The starting design was a 71-residue minibinder that laid its first strand alongside a strand of its target, a SUEL-type lectin domain-containing protein from Biomphalaria. All structures and binding outcomes here were predicted by computer rather than measured.

Target: MIWVALTTLAYLLSLTYSAPVGSCTVNNYTFNNGANYSVPGFNDCLLYKCVDGVAVLEKEGCYANSACRDVNSQWVVNCRTWSCYKTTDDNGSTYGTSLVSSLCSDVKGQCHAQGDTFSLSIKDTNYNKCNCTIDAAHTISYSCFG

Starting binder: QNRARIRVIFFPSFEEALNYIGKAYPEYLEVSEKEKMLFYFSFPTEDGEKEAYLLEEDGEFFLIEIEREKQ

In silico complex, binder last:
């Protein structure tokens, strides 16, 4: 009895849930003709409008540091340079942020090149002599003595 | 003398940071999605102690891993 009712309800919901004519799909999200779609995670920096089955790009960019960042722009945060990238293939475009370059921060917010010596204070421990290295993935490693 | 090795790993989003932490430290991942919380965990190692902090500053997300050696 309950199984038949649940199956019938699921079937009826399936029959009534169909995409309207001229709707659009982006990243497995379907939206109506004439509607806007704000891509999740981009805080209104990446927007589409559905025009007769075609998802038209209304705004493109990345969201970083509480701002919309233009594709191919760069900005500096805490001794690191970020970029907003766009990758296009046969299936469409992908957007994201990546690190372009990095320097090492110290306790005063100063930026140091790889190999420089400086001091750090980490969780109540002061280290008089730290140096840093930066790998190809922009992971920063400090070796401290002190 | 104190000796430490510190690694800082940067992520473009909180979700990527959590994905890394879940792979690297599966035993210690506990997160409240209600708040943007700083992670902290620590554990003893053969030669000392390892700690990690997940921080957010100026729209960057980064994990600070600290290995302290007892000398």
């Amino acid at each position: 009895m309950i199984w038949v009712a649940l199956t019938t309800l699921a079937y009826l919901l399936s029959l009534t849930y169909s995409a309207p004519v001229g709707s659009c799909t982006v990243n497995n999200y379907t939206f109506n003709n004439g509607a806007n779609y704000s891509v999740p995670g981009f805080n209104d920096c990446l927007l589409y409008k559905c025009v007769d089955g075609v998802a038209v790009l209304e705004k493109e960019g990345c969201y970083a540091n509480s701002a919309c960042r233009d594709v191919n722009s760069q900005w500096v945060v805490n001794c690191r340079t970020w970029s907003c990238y766009k990758t296009t293939d046969d299936n469409g475009s992908t957007y994201g942020t990546s690190l372009v370059s990095s320097l090492c921060s110290d306790v005063k917010g100063q930026c140091h090149a790889q190999g420089d010596t400086f001091s750090l204070s980490i969780k109540d421990t002061n280290y008089n002599k730290c140096n840093c290295t930066i790998d190809a993935a922009h992971t920063i490693s400090y070796s401290c003595f002190g | 003398q104190n000796r430490a090795r510190i690694r800082v790993i940067f992520f473009p989003s909180f979700e990527e940071a959590l994905n890394y932490i879940g792979k690297a430290y599966p035993e210690y991942l506990e997160v409240s999605e209600k708040e943007k919380m700083l992670f902290y965990f620590s554990f003893p190692t053969e030669d000392g102690e390892k700690e990690a902090y997940l921080l957010e500053e100026d729209g960057e997300f980064f994990l600070i891993e600290i290995e302290r050696e007892k000398q």

Binder N2, A4, I6 and V8 made backbone hydrogen bonds with target G146, C144, Y142 and I140, respectively. Around this pairing, binder F10 and E60 met target R80 and W82, while several side chains surrounded target I122 and K123. Each mutant was built on the best design so far, the incumbent. Residues below are the binder's unless assigned to the target.

## Mutant 1: Y40E

Y40 hydrogen-bonded to target K123. Introduced into the incumbent, Y40E produced no net change in predicted binding and was not kept. The glutamate only grazed the lysine, suggesting that the bond was dispensable.

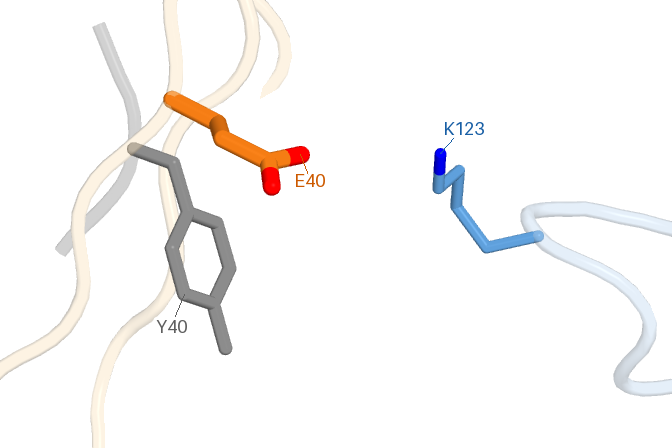
Y40E beside target K123, with the old side chain gray, the new one orange and the target blue. These views use one predicted model apiece and draw its polar contacts as dashes; some don't hold up in repeat predictions, and the text doesn't count them.

## Mutant 2: R3I/F11Y/E57K

R3 rested on target F145, F11 brushed target W82, and E57 had no stable contact. Computed against the incumbent, the outcome was strongly negative for binding. I3 and Y11 kept similar contacts, K57 grazed target N78, and I6 lost target C144. These small shifts did not explain the drop.

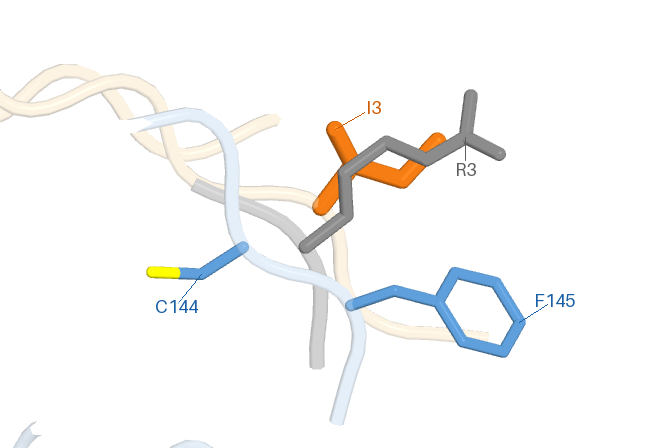
R3I with target C144 and F145.

## Mutant 3: Y53I/E57L/D58N

Y53 lay against target K123 and hydrogen-bonded to it, E57 lacked a partner, and D58 made a backbone hydrogen bond with target N65. The modeled complex suggested much looser binding than the incumbent's. I53 kept only the packing, L57 and N58 hardly reached the target, and F10 and E60 lost packing against target W82 and V77, respectively. The losses may have added up.

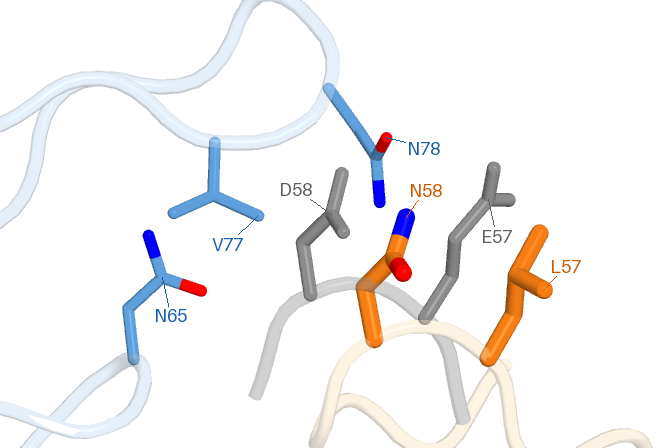
D58N and E57L near target N65, V77 and N78.

## Mutant 4: I66M

I66 sat against target I122. The mutant's affinity was estimated to be close to the incumbent's. Methionine made the same contact, so either hydrophobic side chain apparently served.

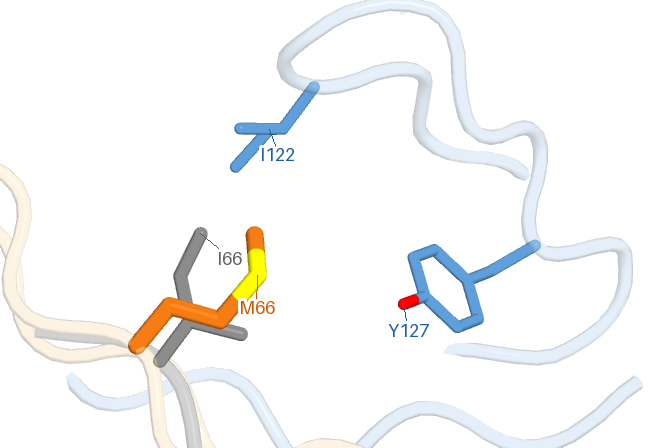
I66M with target I122 and Y127.

## Mutant 5: R5Q/R7Q/D58N

R5 skimmed target Y142, R7 leaned on target T139, and D58 bonded to target N65. Relative to the incumbent, the changes seemed to leave predicted complex formation unaffected. Q5 hydrogen-bonded to target S143, Q7 added target S141, and N58 switched to target N78. These gains may have been offset as I6 lost target C144 and E60 lost target W82.

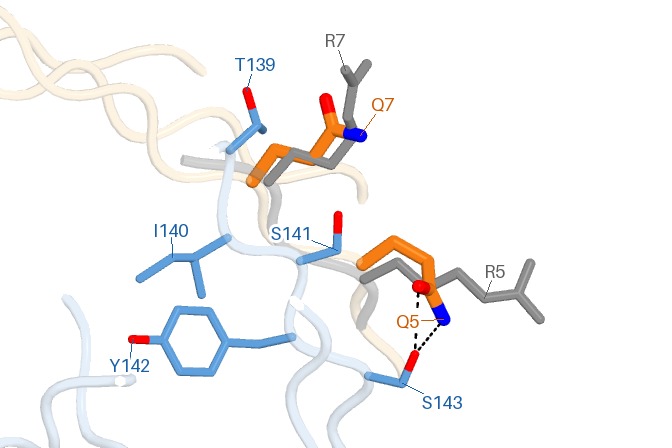
R7Q and R5Q along target T139 to S143.

## Mutant 6: F10I/E51A/R68M

F10 nestled among target R80, W82, L99 and I140. E51 formed a salt bridge with target K123, and R68 hydrogen-bonded to the backbone of target I122. Introduced together, the changes produced a gain in predicted binding, and this mutant replaced the starting design as incumbent.

I10 retained only target R80, and A51 scarcely reached target K123, but E49 took over the salt bridge. M68 packed against target I122 and K123, plausibly because a flexible, nonpolar side chain suits an isoleucine and a lysine's hydrocarbon stem. No single change could be credited.

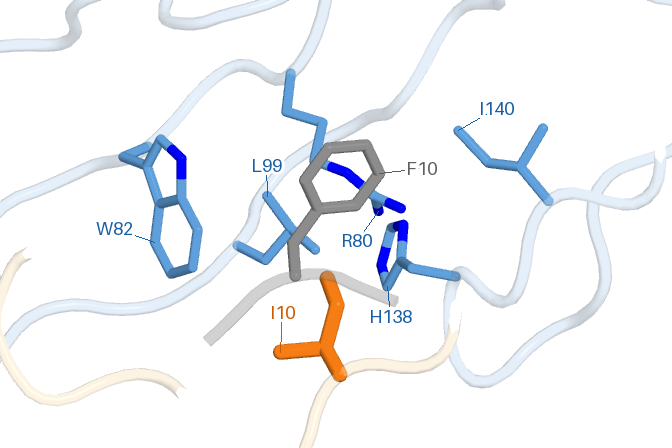
F10I among target R80, W82, L99, H138 and I140.

## Mutant 7: A4D/V8I/I10A

A4 and V8 paired with the target strand, A4 also touched target Y127, and I10 met target R80. Against the new incumbent, the computed outcome was strongly negative, with no reliable placement of the binder. A charge at the closely packed position 4, or extra bulk at position 8, may have upset the pairing.

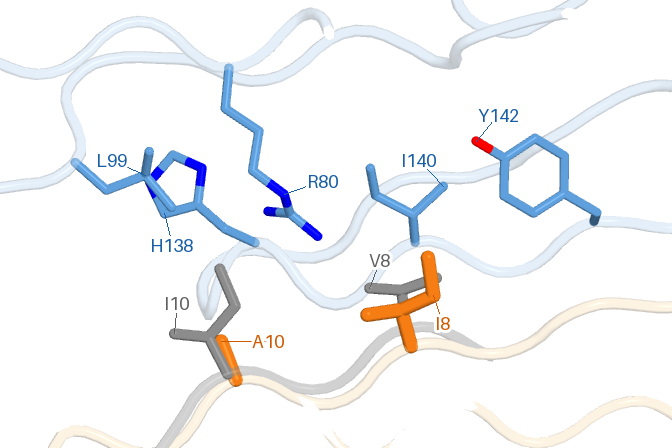
V8I and I10A laid onto the earlier design's pose, near target R80, L99, I140 and Y142.

## Mutant 8: R7T/I9H/M68W

R7 contacted target S141, I9 brushed target T139, and M68 covered target I122 and K123. The model suggested that this set loosened binding greatly versus the incumbent. T7 shifted to target T139, H9 remained peripheral, and W68 kept only target K123. E49 no longer packed against that lysine, perhaps crowded by the tryptophan, and D58 lost its bond to target N65.

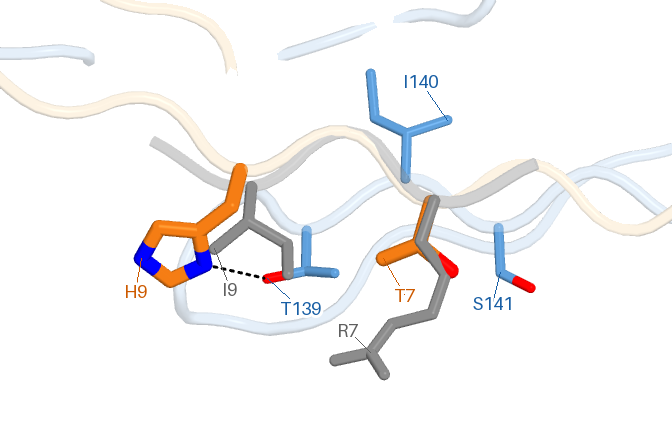
R7T and I9H beside target T139, I140 and S141.

## Mutant 9: I9G/I10V/E57D

I10 rested on target R80, while I9 and E57 made only glancing contacts. Estimated affinity stayed close to the incumbent's. None of the new residues engaged the target firmly, though F62 gained target W82. The three original side chains probably contributed little here.

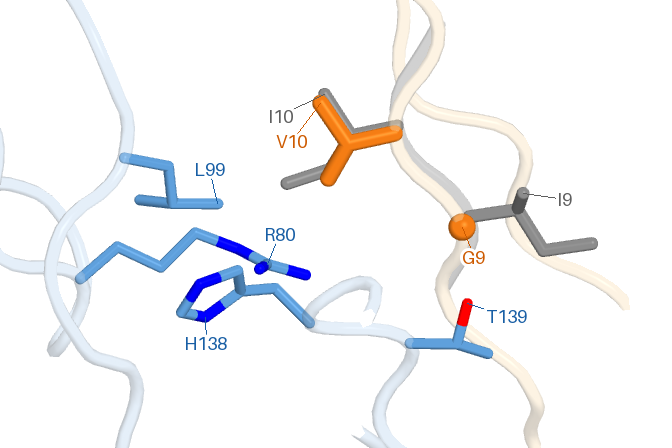
I10V and I9G near target R80, L99, H138 and T139.

## Mutant 10: R5Q

R5 lightly touched target Y142 and S143. Relative to the incumbent, R5Q appeared to leave modeled complex formation unchanged. Q5 packed against target S143 and hydrogen-bonded to it, a bond that may merely have replaced one to water.

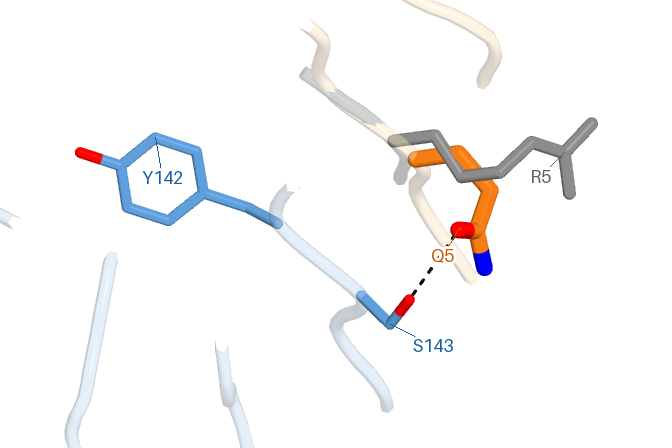
R5Q with target Y142 and S143.

## Mutant 11: R3M/E49D/D58N

R3 lay on target F145, E49 bridged to target K123, and D58 contacted target A64 and N65. In the incumbent, these changes produced a large loss in predicted binding. M3 kept its contact and N58 kept only the hydrogen bond, while D49 lost the target altogether. Aspartate, one carbon shorter, probably could not reach the lysine, although E49D was not tested alone.

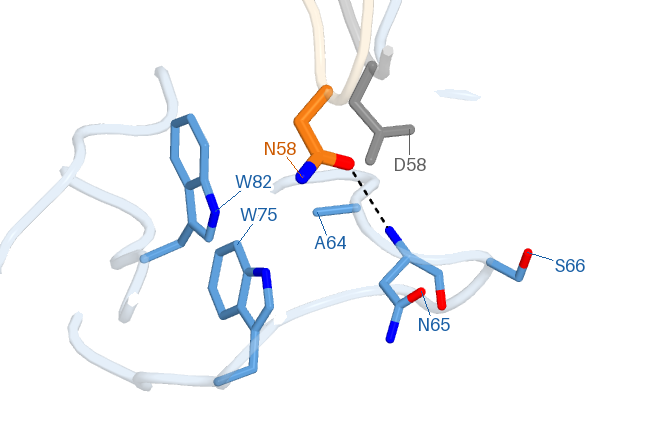
D58N near target A64, N65 and W82.

## Mutant 12: R3P/R5A/V8I

R3 touched target F145, R5 grazed the target strand, and V8 paired with target I140. The computed result was far worse for binding than the incumbent, and no trustworthy arrangement emerged. Proline lacks an amide hydrogen and fits strands poorly, making it a suspect, but V8I was also present in mutant 7.

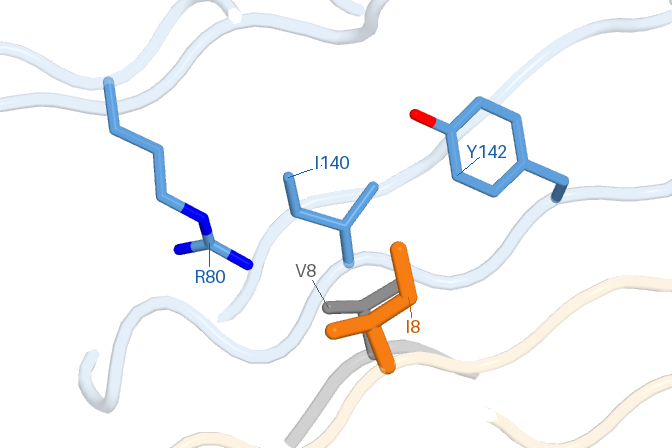
V8I laid onto the earlier design's pose, beside target R80, I140 and Y142.

## Mutant 13: R3K/G22K/K50Y

R3 met target F145, whereas G22 in the helix and K50 in the third strand had no lasting target contact. The modeled complex suggested looser binding than the incumbent's. K3 kept its contact, and K22 and Y50 gained none. E49 lost packing against target K123 and D58 its bond to target N65, so the effect may have been indirect.

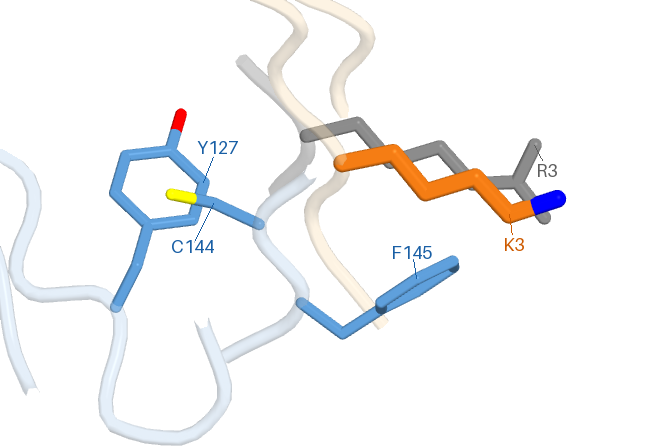
R3K with target Y127, C144 and F145.

## Mutant 14: R3A/A4V/R5M

R3 lay against target F145, A4 tucked against target Y127, and R5 skimmed target Y142 and S143. Affinity was estimated to be far below the incumbent's, and the binder could not be placed with confidence. Valine may have been too bulky at position 4, though its effect was not isolated.

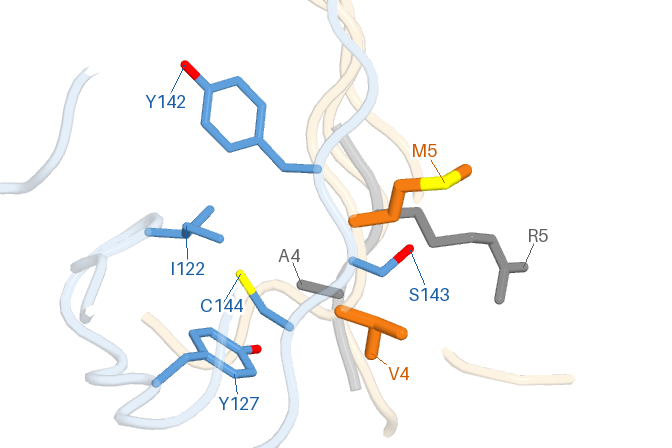
A4V and R5M laid onto the earlier design's pose, near target Y127, Y142, S143 and C144.

## Mutant 15: R3K/I10A/M68R

R3 contacted target F145, I10 target R80, and M68 target I122 and K123. Relative to the incumbent, the changes seemed to disfavor predicted complex formation. K3 held its contact and A10 touched target R80 and W82, but R68 lost target I122 and D58 its bond to target N65. Poorer nonpolar coverage at position 68 may have contributed.

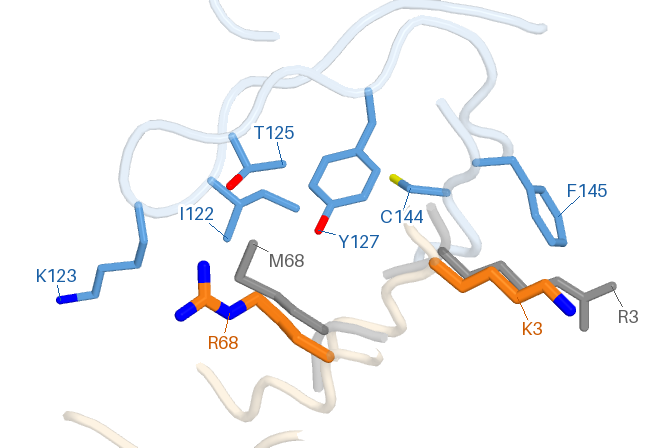
M68R and R3K near target I122, K123, Y127 and F145.

## Mutant 16: V8E

V8 held target I140 through the backbone. Introduced alone, V8E produced a gain in predicted binding and was carried forward into a new incumbent. E8 preserved the backbone bond and added a salt bridge with target R80. Glutamate's reach and negative charge likely let one residue do both jobs.

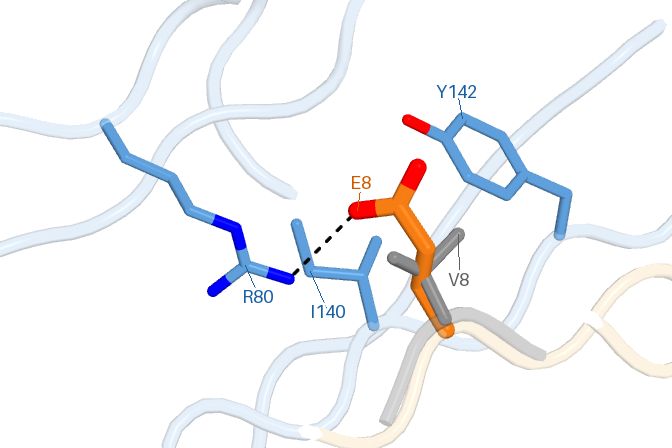
V8E with target R80, I140 and Y142.

## Mutant 17: R3I

R3 still rested on target F145. Computed against the incumbent, R3I was flat for binding and was not kept. Isoleucine covered the same ring, suggesting that this contact did not need a charge.

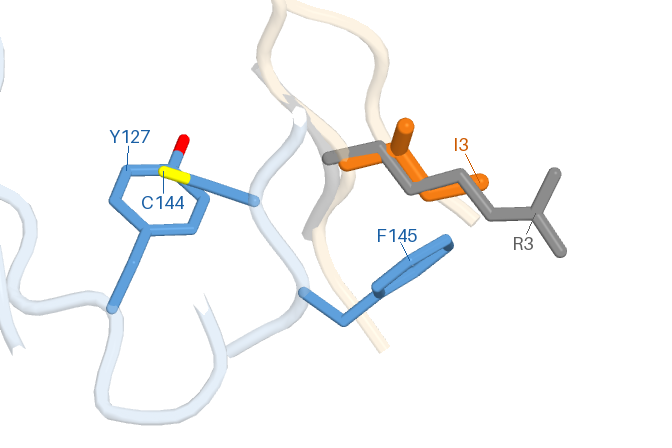
R3I with target Y127, C144 and F145.

## What the predictions favored

The best design was mutant 16, carrying V8E/F10I/E51A/R68M. Its predicted binding was far better than the starting design's, and its interface was modeled with confidence.

Final binder: QNRARIREIIFPSFEEALNYIGKAYPEYLEVSEKEKMLFYFSFPTEDGEKAAYLLEEDGEFFLIEIEMEKQ

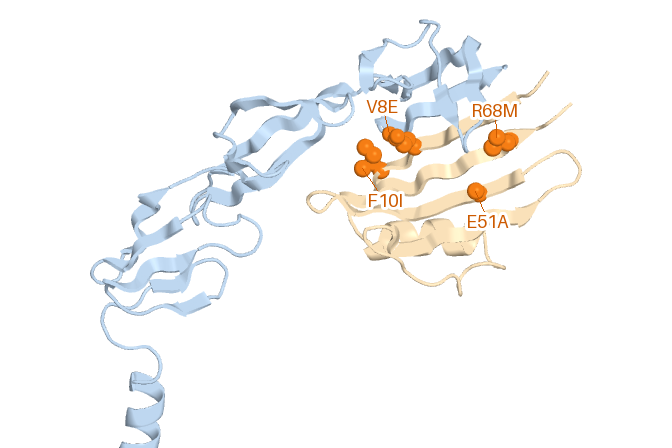
The final complex, with the target pale blue, the binder pale orange and side chains that differ from the start as orange spheres.

The predictions favored an intact strand pairing through binder positions 2, 4, 6 and 8, with a small alanine at 4 and a hydrophobic isoleucine at 6. Around it, they favored glutamates at 8 and 49 for target R80 and K123, and methionine at 68 against target I122 and K123. Of these, only E8 was tested alone. D58 held the target's A64 and N65, while E60 and F62 packed against target W82 and R80, respectively.

Positions 3, 5, 40 and 66 each tolerated a single substitution without predicted benefit. The changes to avoid, all inferred from combined mutants, were proline in the pairing strand, bulk or charge at 4, isoleucine at 8, a shorter acid at 49, and tryptophan or arginine at 68.